Client: The target is acyl-protein thioesterase 1 from Ramalinaceae: MDAGIASSRIVIGGFSQGGAISLFTGIASSQKLGGIFGLSSYLLLHDKIKDYATKDQANMETPIFMGHGDSDPLVQYQWGKDTAKVLGELGWKVEFRTYKGLAHSADPEEINDLEKWLEGRVSAK

The starting minibinder has 74 residues: MFVFGFRFDEDGRLTPIQYDVETEEVYVFPRRRSEFAEVMRFLSEVIRTGRPPPGVVRRRRRSFRWFLRLLFGQ

Co-folded model of the target and the binder:
Amino acid sequence: MDAGIASSRIVIGGFSQGGAISLFTGIASSQKLGGIFGLSSYLLLHDKIKDYATKDQANMETPIFMGHGDSDPLVQYQWGKDTAKVLGELGWKVEFRTYKGLAHSADPEEINDLEKWLEGRVSAK
Amino acid sequence: MFVFGFRFDEDGRLTPIQYDVETEEVYVFPRRRSEFAEVMRFLSEVIRTGRPPPGVVRRRRRSFRWFLRLLFGQ
Repeated sequence: MDAGIASSRIVIGGFSQGGAISLFTGIASSQKLGGIFGLSSYLLLHDKIKDYATKDQANMETPIFMGHGDSDPLVQYQWGKDTAKVLGELGWKVEFRTYKGLAHSADPEEINDLEKWLEGRVSAK
Repeated sequence: MFVFGFRFDEDGRLTPIQYDVETEEVYVFPRRRSEFAEVMRFLSEVIRTGRPPPGVVRRRRRSFRWFLRLLFGQ
């Protein structure tokens, strides 16, 4: 891979801490991304998002997918829900999905939802 | 299109993994990261240049679903 691809063809994301870092990096980026996802994740200092996320607003239209189990004892469900709520209120295009009875893990439904969401990113023109 | 993720390992470290949608290949970057700043630098370089930072990588031809399972630590 001698030349890089456009940042709009890059999706970043992850599970747990990897998702949290990806959400932060994505909303703070001055380059438009193809998508951002965070699973069982949240943003540290989500009450201060305006201080670091809105400066360039390059990813205000970038789709964000968040999924979270409502029984997660490690990354509390409310932390993920609050993150999505604040991002939505600030204008980000966030989709937040709740997985009933799911702890700090993924089940087939979440994997299917993420796969479908990612396929949508590939197909966007 | 590249999909970049960070698999959370049992020792608290994060392993960068990449899926190339067009070639159906998974790239695993065995140098794991343990600090938030290291992961942010990896992602920032990817975003800036459109390619992963230089380094050792293990490449495997795998399905998209296999990549997702790896990302979840499965």

What does the site look like?

Consultant: The binder's first strand pairs with the target backbone at Arg9, Val11 and Gly13. Its first helix lies against target Ile21, Phe24 and Thr25, and its second covers target Phe15, Phe37, Leu39 and the helix around Glu115. All structures and binding effects here are computed, not measured.

Client: Quick sanity check on the first step, F6Y with R65D: gain, loss, or wash?

Consultant: A predicted loss, with no reliable pose. Binder Phe6 only grazes the target, but Arg65 bonds to target Asn112 and Glu115. Aspartate may repel that glutamate, though neither mutation is tested alone.

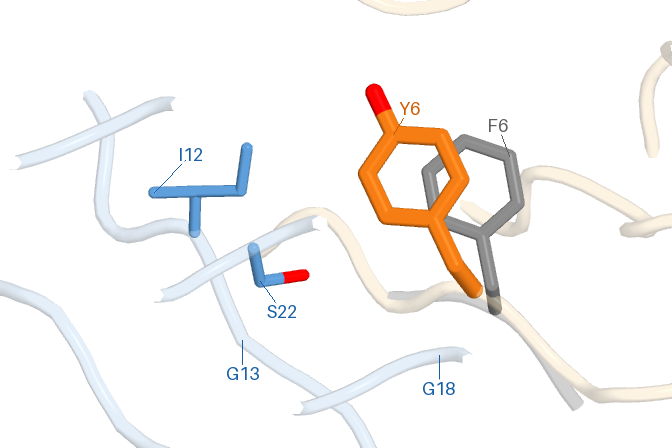
F6Y near target Ile12, Gly18 and Ser22, with the old side chain gray, the new orange and target residues blue. In every panel, a dashed line is a polar contact in that particular model; the text follows the consensus of the predictions, so the two can differ.

Client: If we make M1Q, V3R and L68Y, do we lose affinity?

Consultant: Yes, predicted affinity falls, and the binder's placement becomes uncertain. The original side chains cover target Val11, Phe37, Leu114 and Leu118, a greasy surface that probably suits polar replacements poorly.

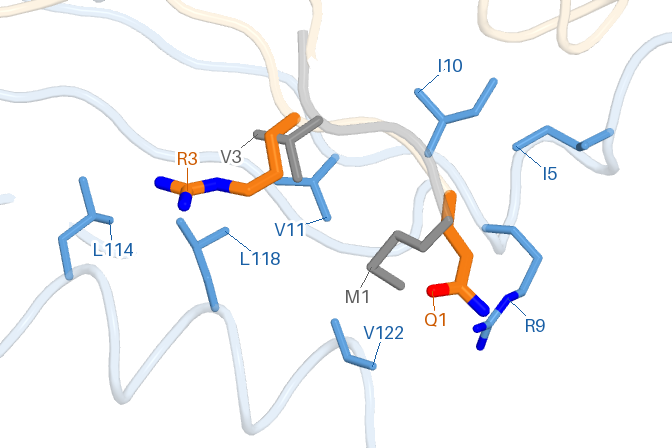
V3R and M1Q overlaid on the earlier pose, near target Arg9, Val11, Leu118 and Val122.

Client: Would you expect L14Y, G50L and R51Y to loosen the binder's hold?

Consultant: Yes, the modelled hold loosens, leaving no dependable pose. Binder Gly50 makes a backbone hydrogen bond with target Ile5, and leucine might strain that loop, but the three effects can't be separated.

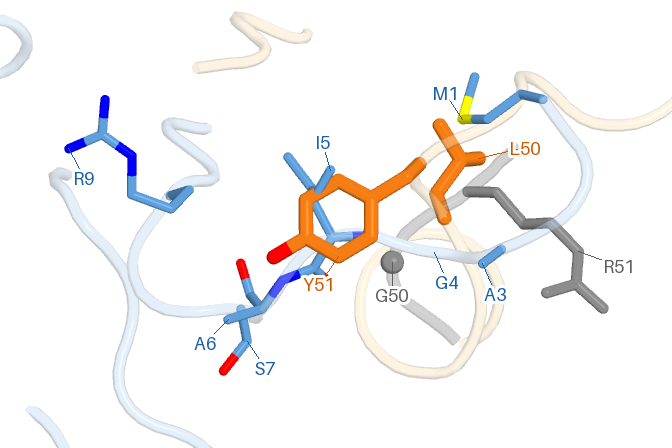
R51Y and G50L overlaid on the earlier pose, near target Ala3, Gly4 and Ile5.

Client: G50D with L71F: gain, loss, or wash?

Consultant: A computed loss, again without a trustworthy pose. The binder's loop loses its flexible glycine, and its Leu71, against target Phe37, becomes bulkier. Either could be responsible.

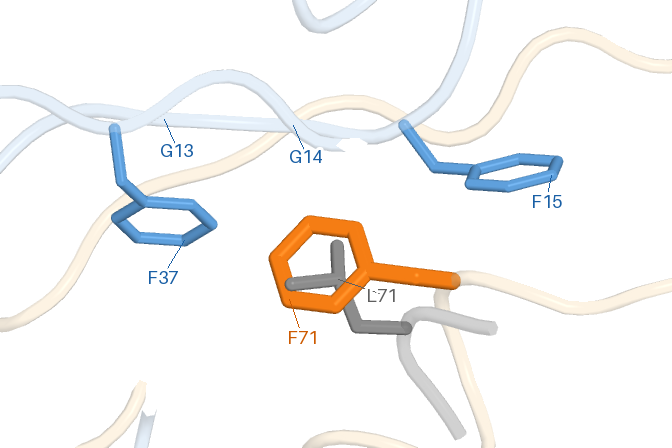
L71F near target Gly14, Phe15 and Phe37.

Client: Do F2R and Y27W cost us affinity?

Consultant: No, predicted affinity rises greatly, making this the baseline. Binder Arg2 keeps phenylalanine's strand pairing and contact with target Ile5, while position 27 stays off the interface. Packing rearranges around target Ile21, but the contacts don't explain so large a gain.

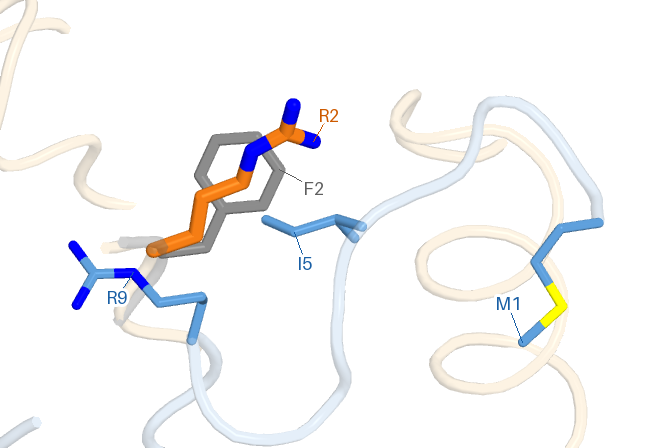
F2R near target Ile5 and Arg9.

Client: Would E35S, F64L and F72M loosen the hold?

Consultant: No, it is predicted to tighten, and all three join the baseline. Binder Leu64 keeps target Glu115 and Leu118 but loses Leu114. Met72 meets target Phe15, Leu39 and Ala106 as phenylalanine does, and binder position 35 still makes no lasting contact. The pose shifts, bringing binder Phe36 onto target Gln17, Ile21 and Leu44, so the benefit may be indirect.

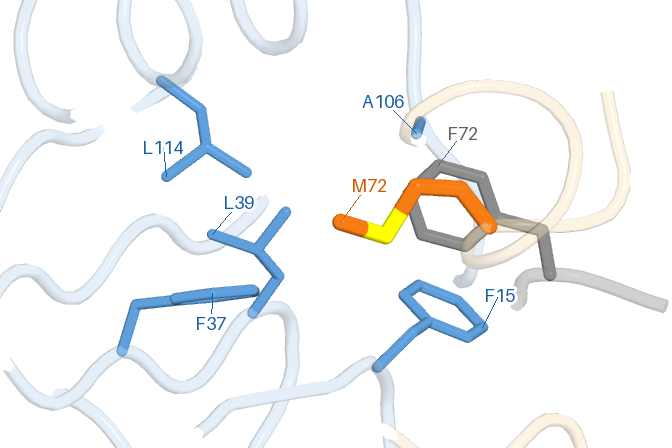
F72M near target Phe15, Leu39 and Ala106.

Client: Quick check on F8E: gain, loss, or wash?

Consultant: A predicted gain, carried into the baseline. Binder Phe8 rests on target Gln17, Gly18 and Ile21, whereas glutamate only brushes the surface. Binder Gly12 now hydrogen-bonds to target Gln17, and binder Leu14 leans on it, suggesting that removing the ring lets the neighboring strand settle.

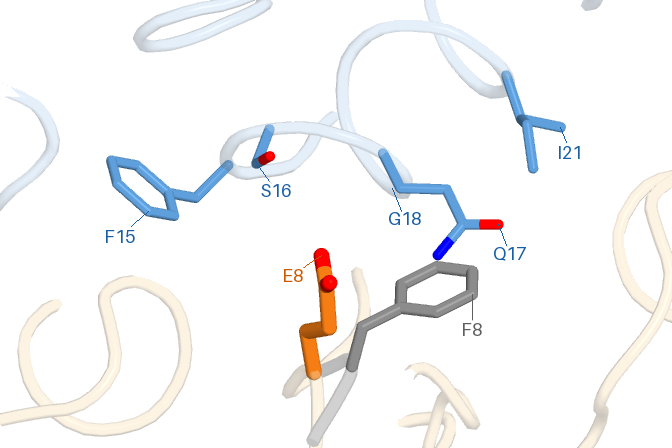
F8E near target Gln17, Gly18 and Ile21.

Client: If we make G50Y, R51N and R65N, do we lose affinity?

Consultant: Yes, computed affinity falls sharply. Binder Tyr50 reaches target Ile10 but gives up the backbone bond to Ile5, and Asn51 lets go of target Asp2 and Gly4. Binder Asn65 hydrogen-bonds to target Glu115 instead of forming a salt bridge. The loop's lost anchoring is a plausible cause.

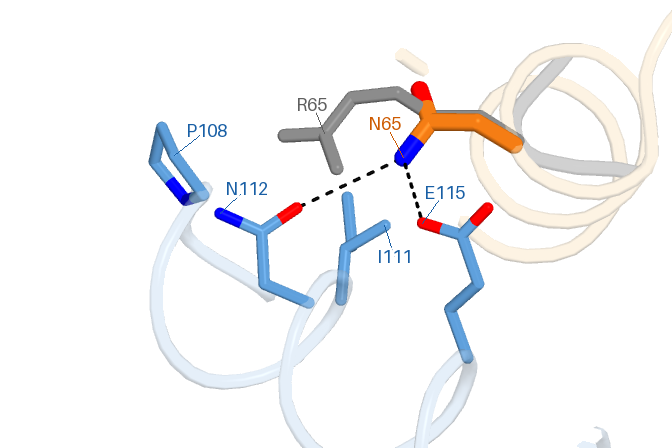
R65N near target Ile111, Asn112 and Glu115.

Client: Would you expect R2T to loosen the hold?

Consultant: Yes, it loosens in the prediction. In the current baseline, binder Arg2 forms a salt bridge with target Asp2. Threonine keeps the strand pairing but loses that bridge, so a long, positive side chain seems preferable here.

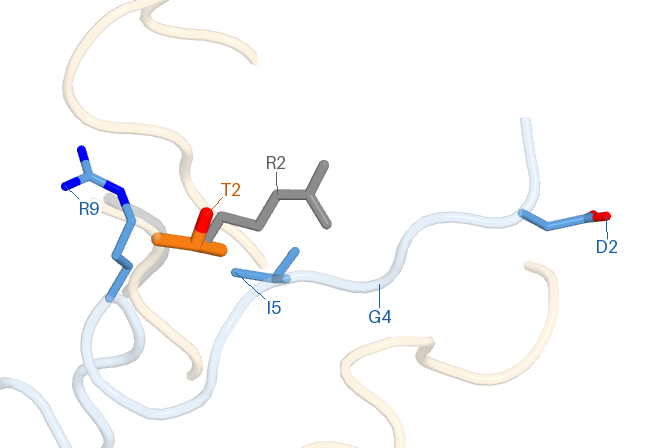
R2T near target Asp2, Ile5 and Arg9.

Client: Is E8S with R51Y a gain, a loss, or a wash?

Consultant: A modelled loss. Binder Ser8 remains marginal, and Tyr51 trades target Asp2 for Ala3. The binder's Arg2 salt bridge and Gly12 hydrogen bond also disappear, which may contribute.

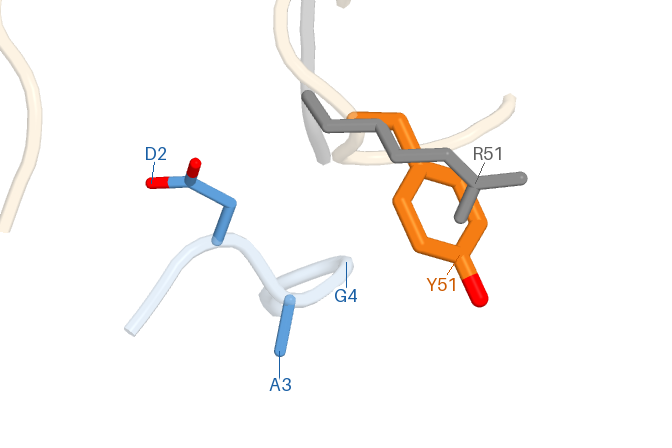
R51Y near target Asp2, Ala3 and Gly4.

Client: If we make L68M, do we lose affinity?

Consultant: No, predicted affinity is about the same, and the baseline stays. Like leucine, methionine lies against target Leu114, Glu115 and Leu118, so a similarly sized hydrophobic side chain appears sufficient.

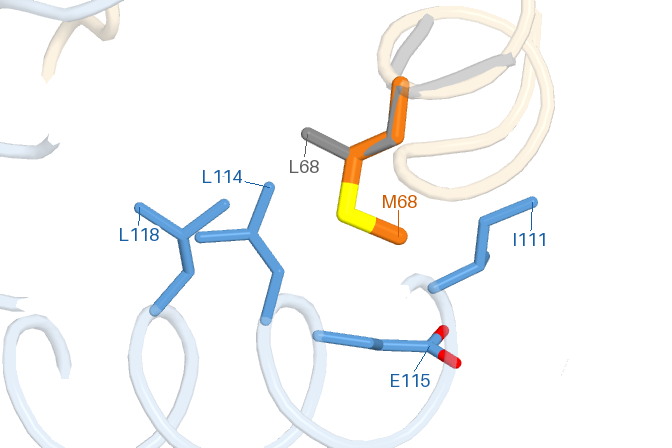
L68M near target Leu114, Glu115 and Leu118.

Client: Would E22H and L43E loosen the hold?

Consultant: Yes, the computed hold loosens greatly. Binder His22 loses glutamate's salt bridge to target Arg9, and Glu43 abandons leucine's seat on target Ile12, Ser22 and Thr25. Burying a charge there is probably costly, although either mutation could matter.

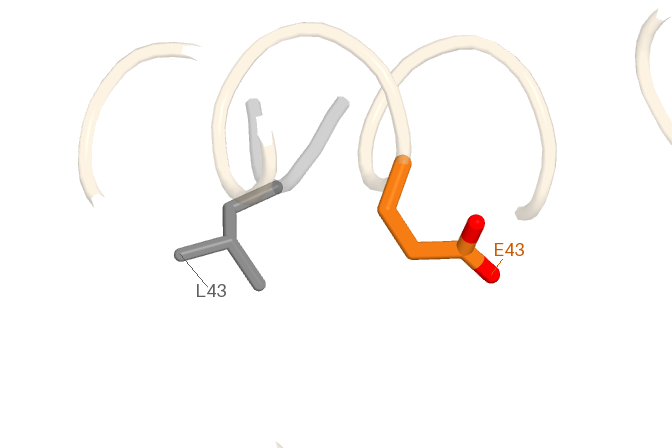
L43E with the old binder overlaid on the new pose and no target residue close enough to draw.

Client: Sanity check on R2K with R65Q: gain, loss, or wash?

Consultant: A predicted wash, so the baseline stands. Binder Lys2 stays positive without bridging to target Asp2, and Gln65 keeps target Ile111 while hydrogen-bonding to Asn112 and Glu115. Neither salt bridge therefore looks essential.

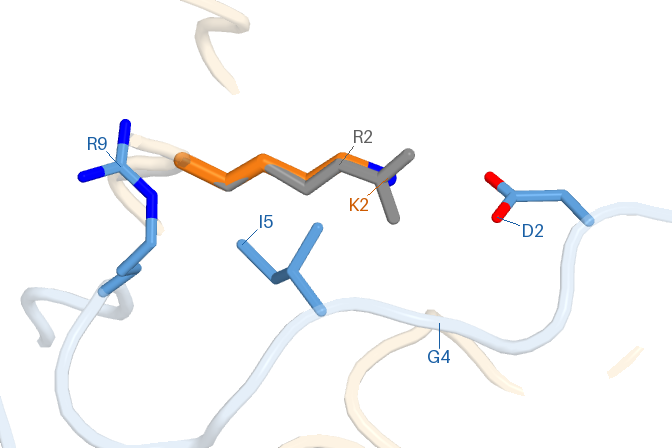
R2K near target Asp2, Ile5 and Arg9.

Client: Do we lose affinity with F6P, M40Y and R51F?

Consultant: Yes, expected affinity falls, despite added packing by binder Tyr40 on target Thr25 and binder Phe51 on target Ala3. Binder Pro6 sits on target Gly18 but may distort its own strand, and the binder's Arg2 bridge and Gly12 bond vanish.

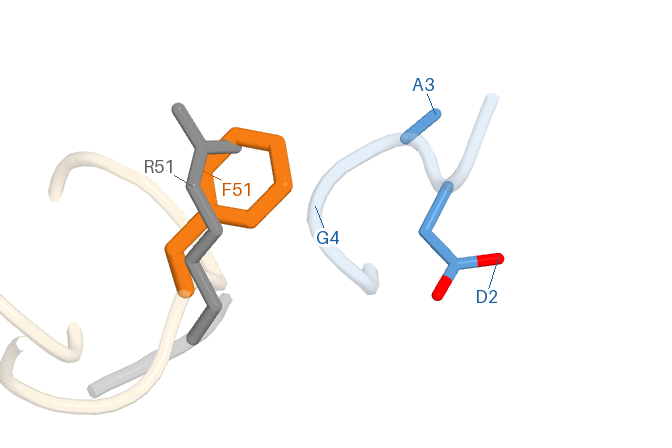
R51F near target Asp2, Ala3 and Gly4.

Client: Would you expect E8N, E22A and L68Y to loosen the hold?

Consultant: Yes, it is predicted to loosen. Binder Tyr68 leaves target Leu114, Glu115 and Leu118 to hydrogen-bond with Asp107 and Glu110. Binder Asn8 bonds to the backbone of target Phe15, while Ala22 forfeits the bridge to target Arg9. The new bonds apparently don't repay what is lost.

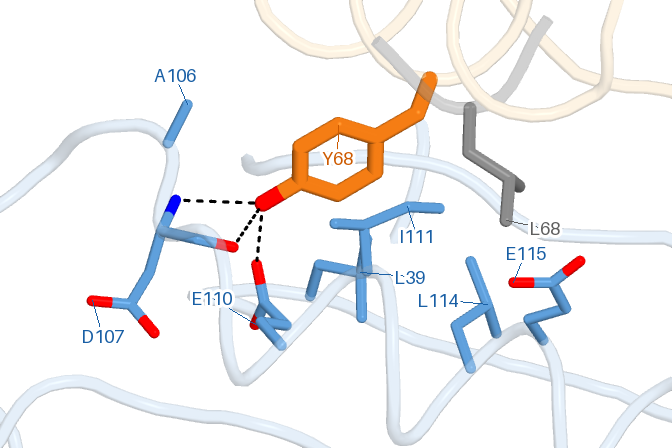
L68Y near target Asp107, Glu110, Leu114 and Glu115.

Client: V3Q with R48E: gain, loss, or wash?

Consultant: A large predicted loss. Binder Gln3 keeps target Val11 and Leu118 but loses Phe37, while position 48 only skims target Gln31 either way. An amide in a hydrophobic patch is the likelier culprit, though the charge reversal could contribute.

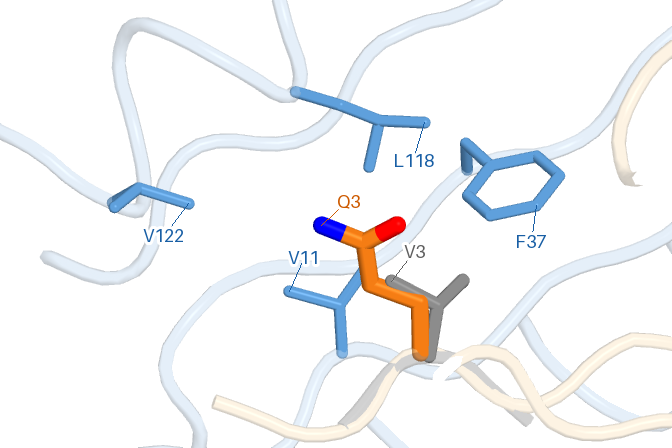
V3Q near target Val11, Phe37 and Leu118.

Client: If we make R2F, L43P and M72F, do we lose affinity?

Consultant: Yes, modelled affinity drops steeply. Binder Phe2 cannot bridge to target Asp2, and Phe72 exchanges target Glu110 for Leu114. Binder Pro43 loses target Ile12 and Ser22 and may kink its helix, but this step doesn't isolate it.

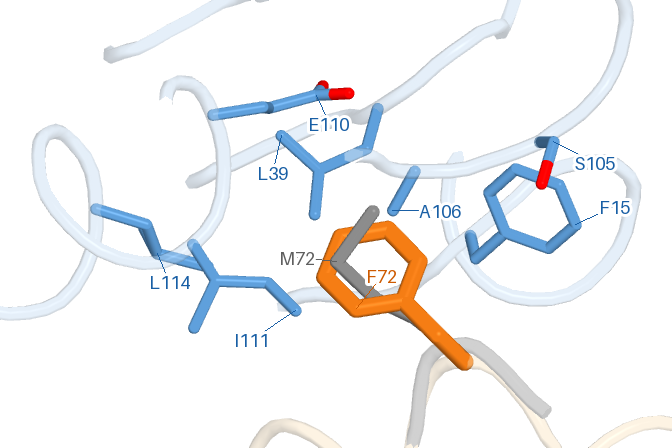
M72F near target Phe15, Leu39, Glu110 and Leu114.

Client: Which design comes out best overall?

Consultant: The one carrying F2R, F8E, Y27W, E35S, F64L and F72M. It has a confidently modelled interface and is predicted to bind far better than the start: MRVFGFREDEDGRLTPIQYDVETEEVWVFPRRRSSFAEVMRFLSEVIRTGRPPPGVVRRRRRSLRWFLRLLMGQ

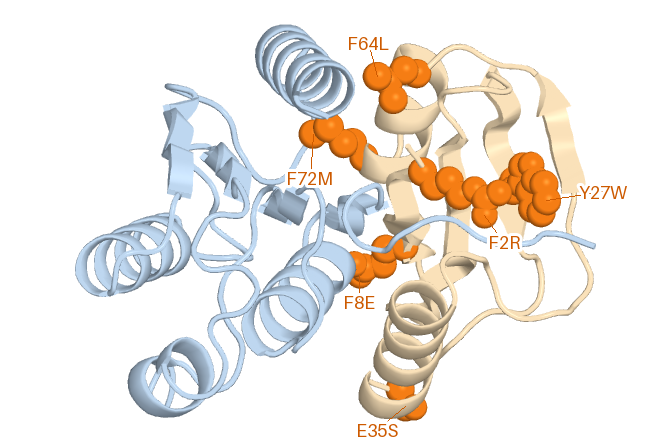
The final complex, with the target pale blue, the binder pale orange and side chains that differ from the start as orange spheres.

Client: So what does this target want from a binder?

Consultant: The predictions favor a paired strand flanked by hydrophobic packing. On the binder, that means Val3 against target Val11 and Phe37, Leu43 against target Ile12, and leucine or methionine at 68 against target Leu114 and Leu118. Binder Leu64 and Met72 extend that surface, though their separate worth is unknown.

Around the edge, they favor a long, positive side chain at binder position 2, glutamate over phenylalanine at 8, and a long hydrogen-bond donor such as arginine or glutamine at 65. Binder Glu22, Gly50 and Arg51 look worth keeping. The predictions discourage polar side chains at 3 and 43, proline in the first strand or helix, and tyrosine at 68, although these warnings all rest on mutations made in combination.